Student: Which surface does this 64-residue minibinder cover? Its target comes from a bacterial sigma-54 dependent DNA-binding response regulator.

Target: MFQRKILIIDDEDVICKACKMVLNEQEFSCDHCLSGVEGLERVMNGSYDMLLLDMKLKDMDGMEILERVKKEKPDLYVIVITGYSTLANTVKAMKLGANDYLSKPFADHELIKAVKDLLNNDLLNKDQ

Starting binder: SNPRAVMKKAPIAIPLFKQLREMGKRAIKSGSGKAMRDFLNTRKDLLEFAGSVIRQMEEVAKQQ

The predicted pose of the binder on its target:
Amino acid sequence: MFQRKILIIDDEDVICKACKMVLNEQEFSCDHCLSGVEGLERVMNGSYDMLLLDMKLKDMDGMEILERVKKEKPDLYVIVITGYSTLANTVKAMKLGANDYLSKPFADHELIKAVKDLLNNDLLNKDQ
Amino acid sequence: SNPRAVMKKAPIAIPLFKQLREMGKRAIKSGSGKAMRDFLNTRKDLLEFAGSVIRQMEEVAKQQ
């Protein structure tokens, strides 16, 4: 049995809990960190398939996390979450190798679609 | 290179160009030199991202 593992780095606990509930219902395994420093350490030491990364973190620059993750783990998918949305920051994240972005507030179906579009050829097979 | 990942990047860019157009309108209306510099820098970055997507699509096509 294959289960994809997702780490969420976002300092808003309510967002993390909502995303975990939604993604767990889609049979993904989700963890979260409320700080960038701890989140970076966990993603680097863990075996995650995807990182959901809020770019506005109090303790660390989200761009630095993105850049390090893509350098050291090029197969890890990264979806950037932008709650403080400047276009400049979103474009910079995409240039650094982010695989997609989500603007807060986002609906459950937007989260599910973004995650499944990157992780899961198996969902296409299940439609048969 | 992953052809499906490359193909997904093109539709991601379209809403960003729409947002860039709105940013440019605000910069012109404001008359602010900082707002204009921010707009021009963002435009440069978005064009570089779009160019990298095109190069990746060309690389996938060369695999044929």

Tutor: The binder's two helices cover the target's helical stretch from L87 to K95 and the strand bearing D100 and Y101, reaching toward D117. All structures and changes in binding here are computed, with none measured.

Student: Binder I12 rests on target D100 and Y101, and binder L16 on target L87 and Y101. Would I12->L with L16->Y be an upgrade?

Tutor: No, a large predicted downgrade, with no reliable bound arrangement. Tyrosine may be too bulky here, though either substitution could be responsible.

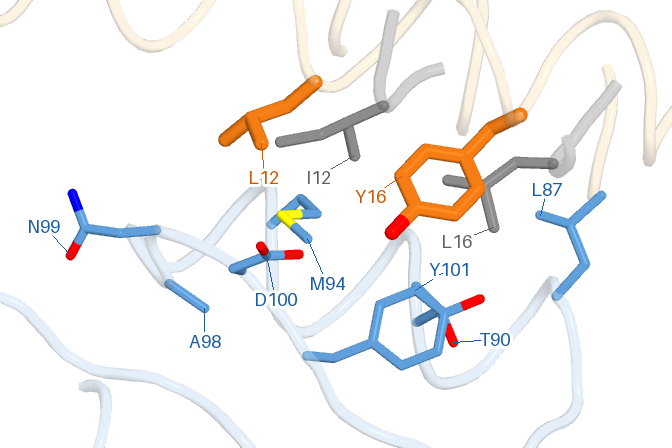
I12->L and L16->Y near target L87, M94 and Y101, with old side chains gray, new ones orange and target residues blue. The close-ups each come from a single predicted structure, whose polar contacts are dashed; some don't hold up in repeat predictions, and the text doesn't count them.

Student: Binder R4 grazes target N121, and binder L20 lies against target L87. How do R4->W and L20->Y change binding?

Tutor: They are predicted to erode it severely, leaving the binder's placement uncertain. Both add large rings, and crowding at position 20 is one possibility.

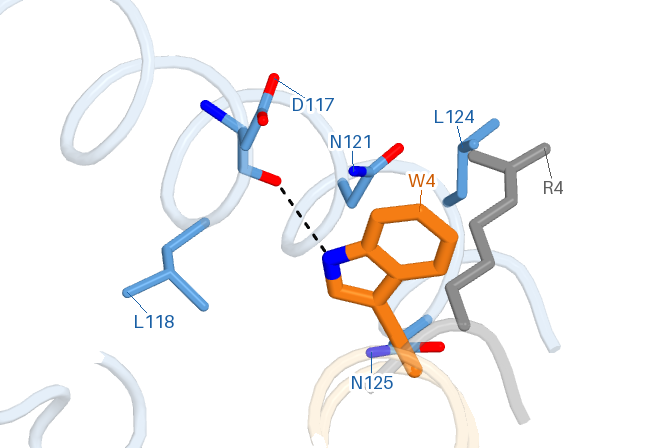
R4->W near target D117, L118 and N121.

Student: Binder D45 forms a salt bridge with target K95. What do you predict for D45->P, together with R4->L beside target N121?

Tutor: Complex formation is predicted to be strongly disfavoured, and no dependable complex emerges. Proline removes the charge and probably disrupts the second helix.

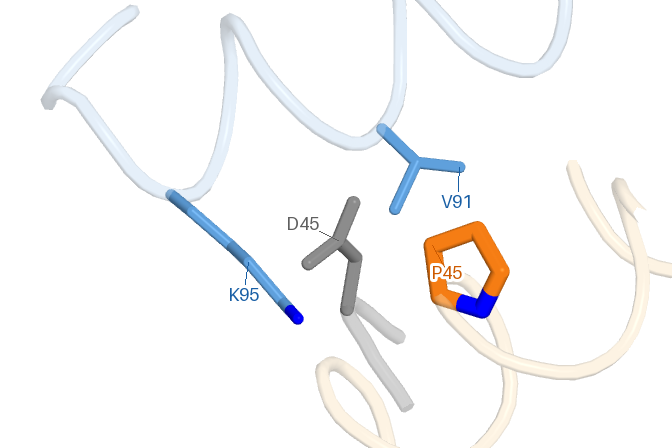
D45->P near target V91 and K95.

Student: Binder Q19 leans on target L87. Is a variant with Q19->Y, plus D45->W at that salt bridge, the better binder?

Tutor: No, predicted far worse, without a convincing fit. Tryptophan cannot form the salt bridge, and either ring might crowd the interface.

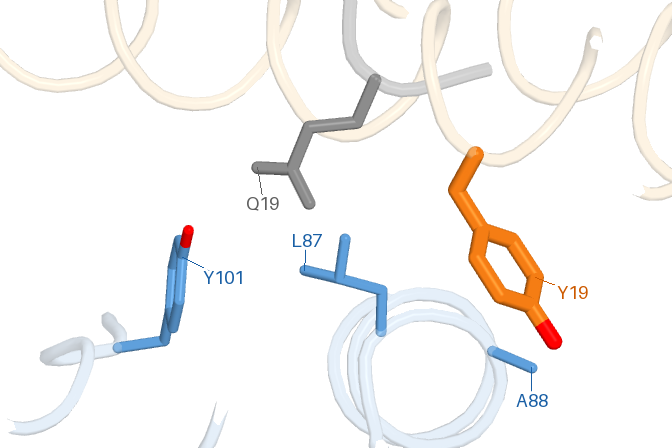
Q19->Y near target L87, A88 and Y101.

Student: Suppose we pair R4->V, beside target N121, with L16->Y, against target L87 and Y101. An upgrade?

Tutor: No, a steep predicted downgrade, with no settled position. Both designs containing Y16 fare badly, which casts suspicion on its size.

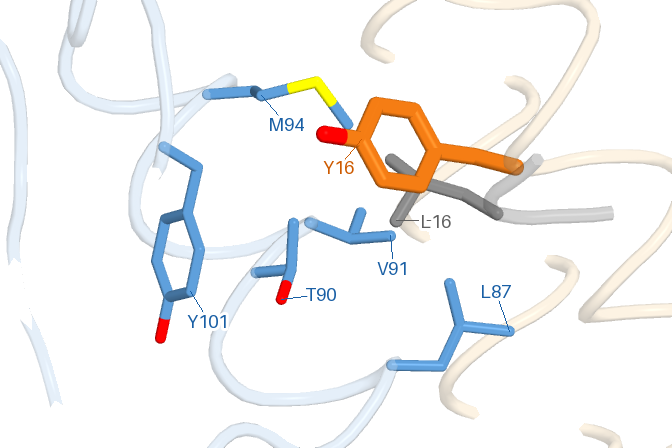
L16->Y near target L87, V91, M94 and Y101.

Student: Binder Q19 contacts target L87, and binder F49 covers target M94 and K95. What do Q19->K and F49->Y do to binding?

Tutor: They leave predicted binding about as is. Both keep their partners, probably because lysine retains a long carbon stem and tyrosine a ring. Binder K8 shifts from target D117 to N121.

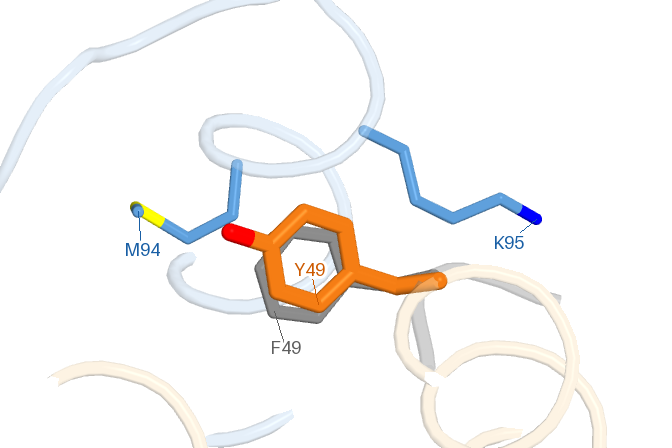
F49->Y beside target M94 and K95.

Student: Binder P15 brushes target Y101, and binder E48 pairs with target K95. What is the outlook for P15->E with E48->D?

Tutor: Complex formation is predicted to be strongly favoured, and this becomes the working design. E15 still only brushes Y101, and D48 keeps the salt bridge. Elsewhere, binder N2 and Q19 gain hydrogen bonds to target Y77 and Y101 respectively, and binder I12 reaches target M94, while binder L16 leaves target L87. Removing proline may let the first helix settle better, but neither substitution is isolated.

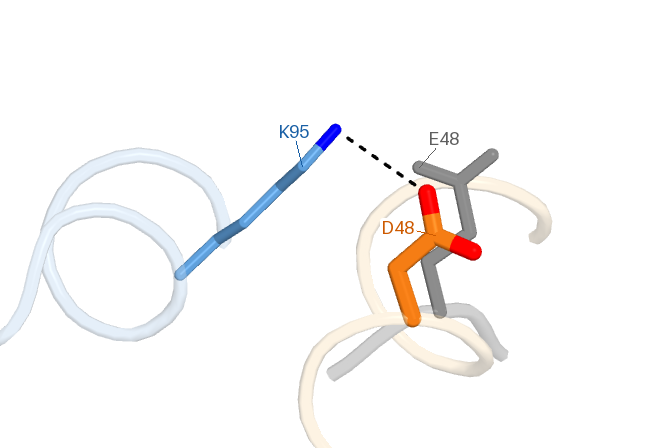
E48->D beside target K95.

Student: Binder N41 has no lasting target contact, and binder D48 pairs with target K95. Does N41->D with D48->E give a better binder?

Tutor: No, predicted comparable, so the working design stays. D41 makes no lasting contact either, and E48 keeps the bridge. Either acid seems adequate at 48, hinting that P15->E drives the preceding gain.

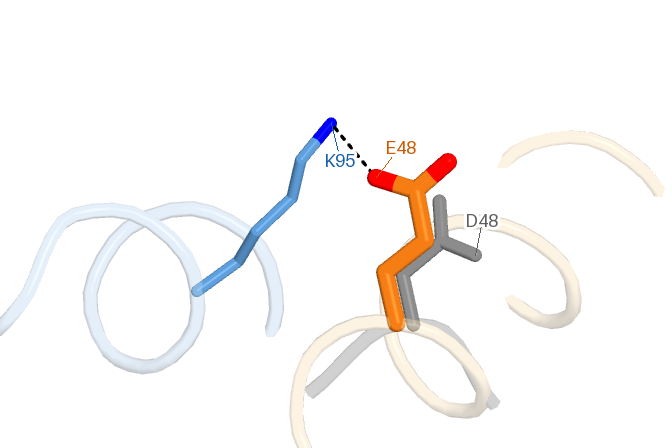
D48->E beside target K95.

Student: Binder L16 now rests on target Y101, and binder M23 on target L87. Would L16->V with M23->N be an upgrade?

Tutor: No, a major predicted downgrade, with no trustworthy placement. Valine is shorter and asparagine polar, so both plausibly weaken hydrophobic packing.

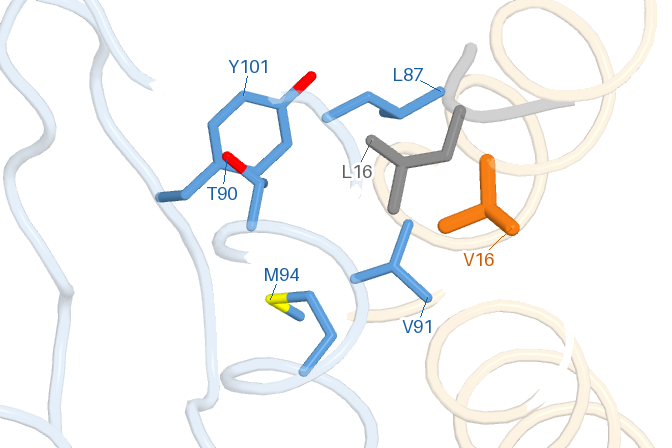
L16->V laid onto the earlier design's pose, near target L87, M94 and Y101.

Student: Binder L46 sits against target V91. How does L46->K affect binding, along with L16->T next to target Y101?

Tutor: The pair is predicted to erode it badly, and the bound arrangement becomes unclear. A charge and a hydroxyl probably suit this greasy surface poorly.

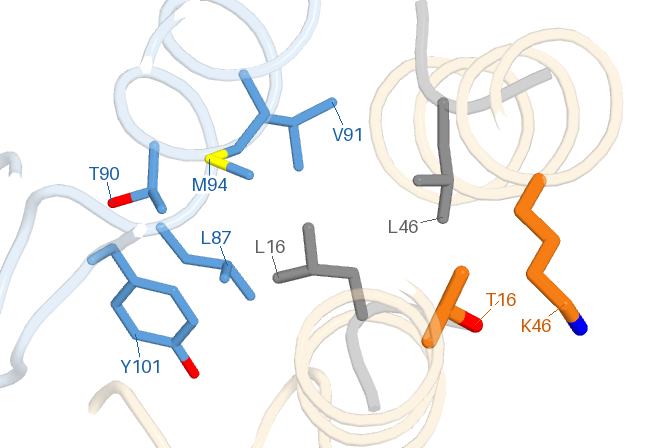
L16->T and L46->K near target L87, V91 and Y101.

Student: Binder R4 now lacks a stable contact, and binder A5 skims target Y77 and L118. What do you expect from R4->V with A5->I?

Tutor: Complex formation is predicted to be essentially unaffected, so neither is kept. V4 meets target N121, and I5 nestles against Y77 and L118, but binder N2 loses its hydrogen bond, perhaps offsetting the gains. Tolerance of V4 further implicates L16->Y in their earlier pairing.

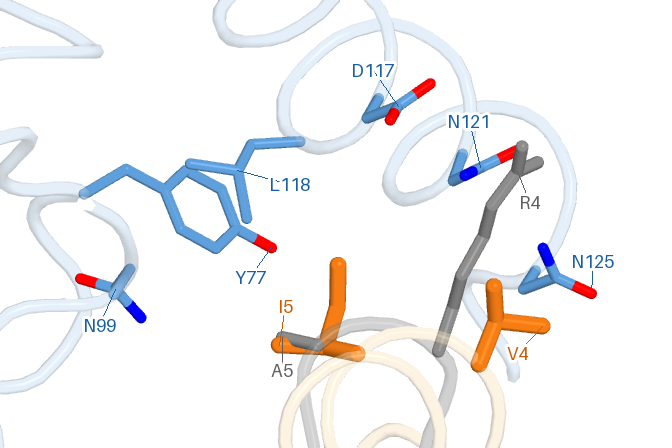
A5->I and R4->V near target Y77, L118 and N121.

Student: Binder T42 touches target L87, A88 and V91. Is T42->V, with R4->K at the unengaged position, better?

Tutor: No, predicted comparable. V42 keeps the same partners, presumably because valine resembles threonine in shape. K4 merely skims target N121, N125 and D127.

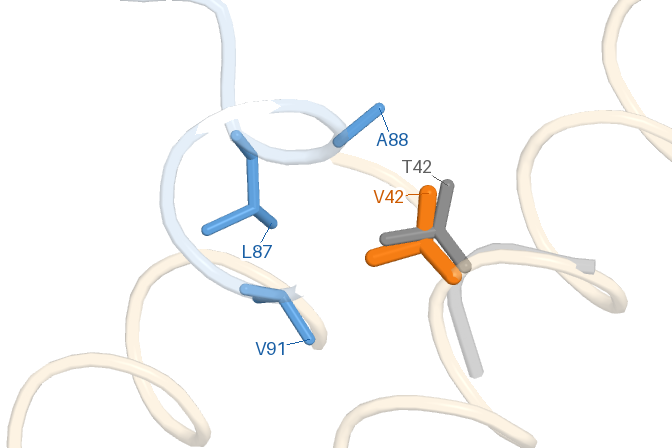
T42->V beside target L87, A88 and V91.

Student: Neither binder R4 nor R37 holds a steady target contact. Would R4->F with R37->E be an upgrade?

Tutor: Yes, a predicted upgrade, and the new working design. F4 lies against target D117, while E37 stays clear of the target. The ring may add useful packing, although the shift toward negative charge could also contribute.

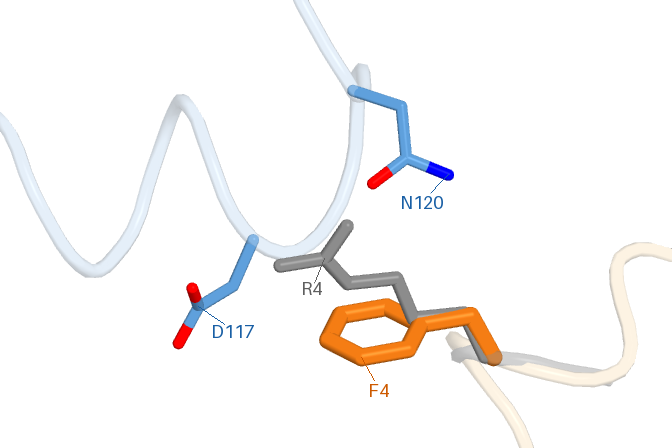
R4->F near target D117 and N120.

Student: Back to binder L16 on target Y101 and binder L46 on target V91. What do L16->E and L46->F do?

Tutor: They are predicted to erode binding heavily, leaving no credible fit. Burying glutamate is probably costly, and phenylalanine may need too much room.

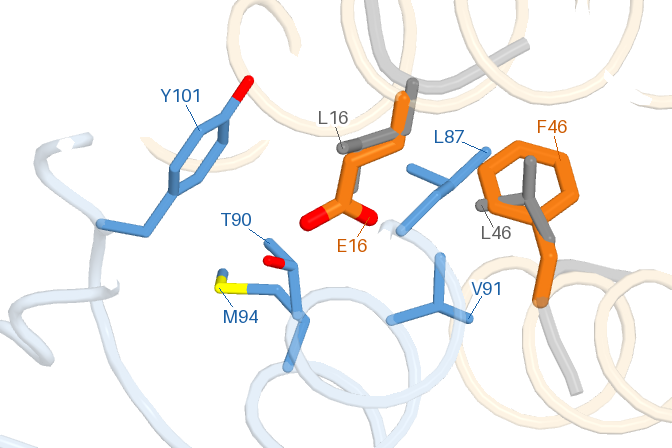
L16->E and L46->F laid onto the earlier design's pose, near target L87, V91 and Y101.

Student: Binder T42 meets target L87, A88 and V91, and binder D45 bridges to target K95. Your prediction for T42->R with D45->S?

Tutor: Complex formation is predicted to be strongly disfavoured, with the placement unresolved. Arginine likely overfills a small nonpolar site, and serine gives up the charge pairing.

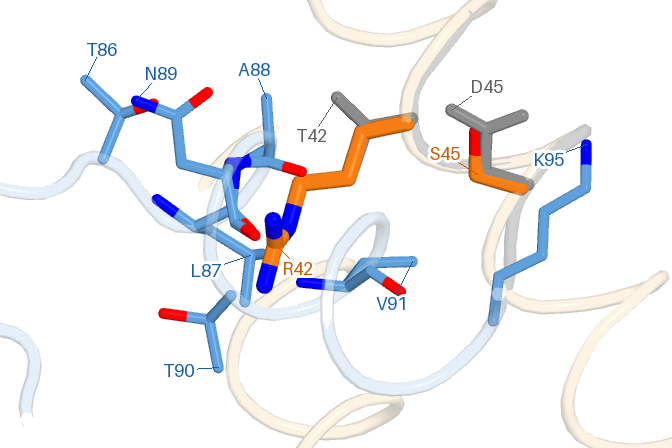
T42->R and D45->S laid onto the earlier design's pose, near target L87, A88, V91 and K95.

Student: Binder F4 contacts target D117, and binder L46 target V91. Is the variant with F4->K and L46->R the better binder?

Tutor: No, predicted far worse, with no dependable arrangement. Lysine at 4 is tolerated in an earlier design, so arginine against the hydrophobic V91 is the likelier problem.

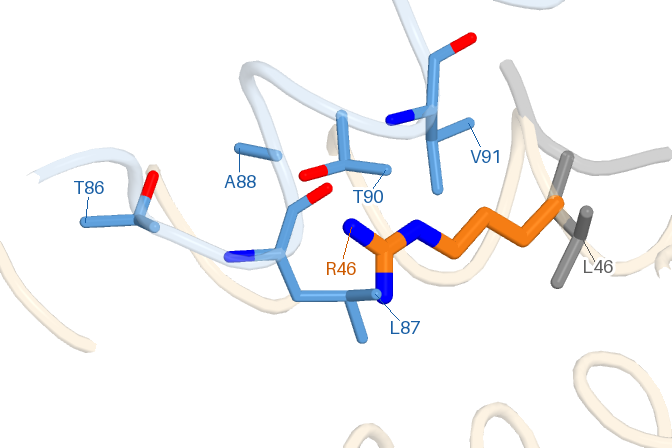
L46->R laid onto the earlier design's pose, near target L87, A88 and V91.

Student: Binder K8 forms a salt bridge with target D117, despite lying near the positive target K113. Binder Q19 touches target L87 and hydrogen-bonds to Y101. Would K8->N with Q19->M be an upgrade?

Tutor: No, a large predicted downgrade. N8 only grazes target N99, D100, D117 and L118, while M19 keeps L87 without the hydrogen bond. Binder F4 slips from target D117 to N121, and binder T42 loses target V91. Losing the polar links plausibly loosens the fit.

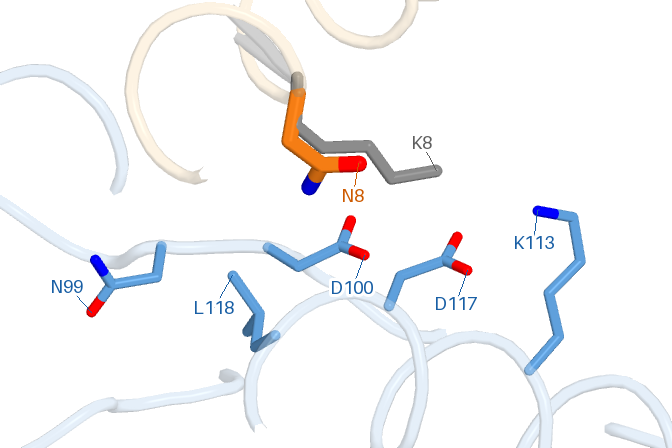
K8->N near target D100, K113 and D117.

Student: Binder A5 skims target Y77 and L118, and binder L20 presses on target L87. How do A5->E and L20->A change binding?

Tutor: They are predicted to erode it sharply. The binder shifts, and its K8 stops packing against target D117. E5 just brushes target Y77 and N99, and A20 hardly reaches L87. Alanine probably leaves a gap, though the new charge may also matter.

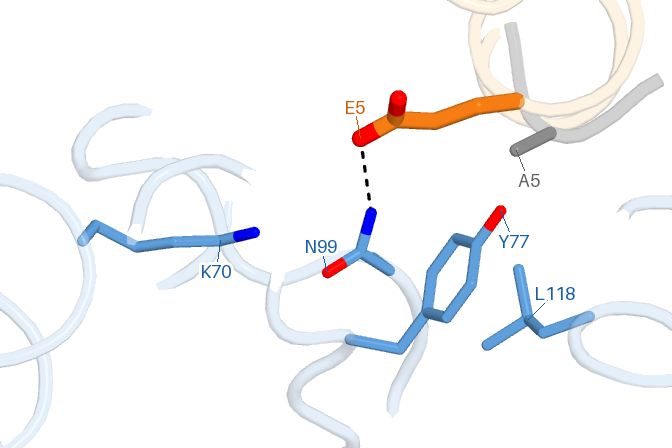
A5->E near target Y77, N99 and L118.

Student: Which design comes out best overall?

Tutor: The one carrying R4->F, P15->E, R37->E and E48->D. It is predicted to bind far better than the start, with a confidently modelled interface.

Its sequence: SNPFAVMKKAPIAIELFKQLREMGKRAIKSGSGKAMEDFLNTRKDLLDFAGSVIRQMEEVAKQQ

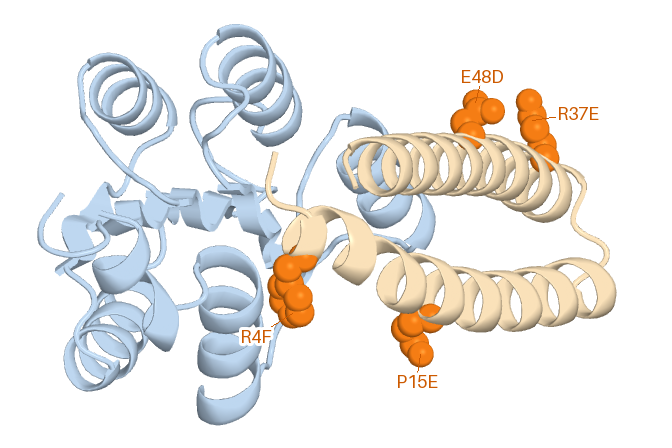
The final complex, with the target pale blue, the binder pale orange and side chains that differ from the start as orange spheres.

Student: So what does this target want from a binder?

Tutor: The predictions favour hydrophobic side chains over the target's L87, V91, M94 and Y101, supplied by binder I12, L16, L20, M23 and L46, with threonine or valine at 42 and phenylalanine or tyrosine at 49. Around these, they favour binder D45 and either acid at 48 facing target K95, binder K8 facing target D117, and hydrogen bonds from binder N2 and Q19 to target Y77 and Y101. Phenylalanine at 4 and glutamate rather than proline at 15 accompany the gains.

Since substitutions come in pairs, individual blame remains an inference. Still, the predictions argue against resizing the binder's leucines at 16, 20 and 46, putting charge at 16, 42 or 46, or giving up the acid at 45.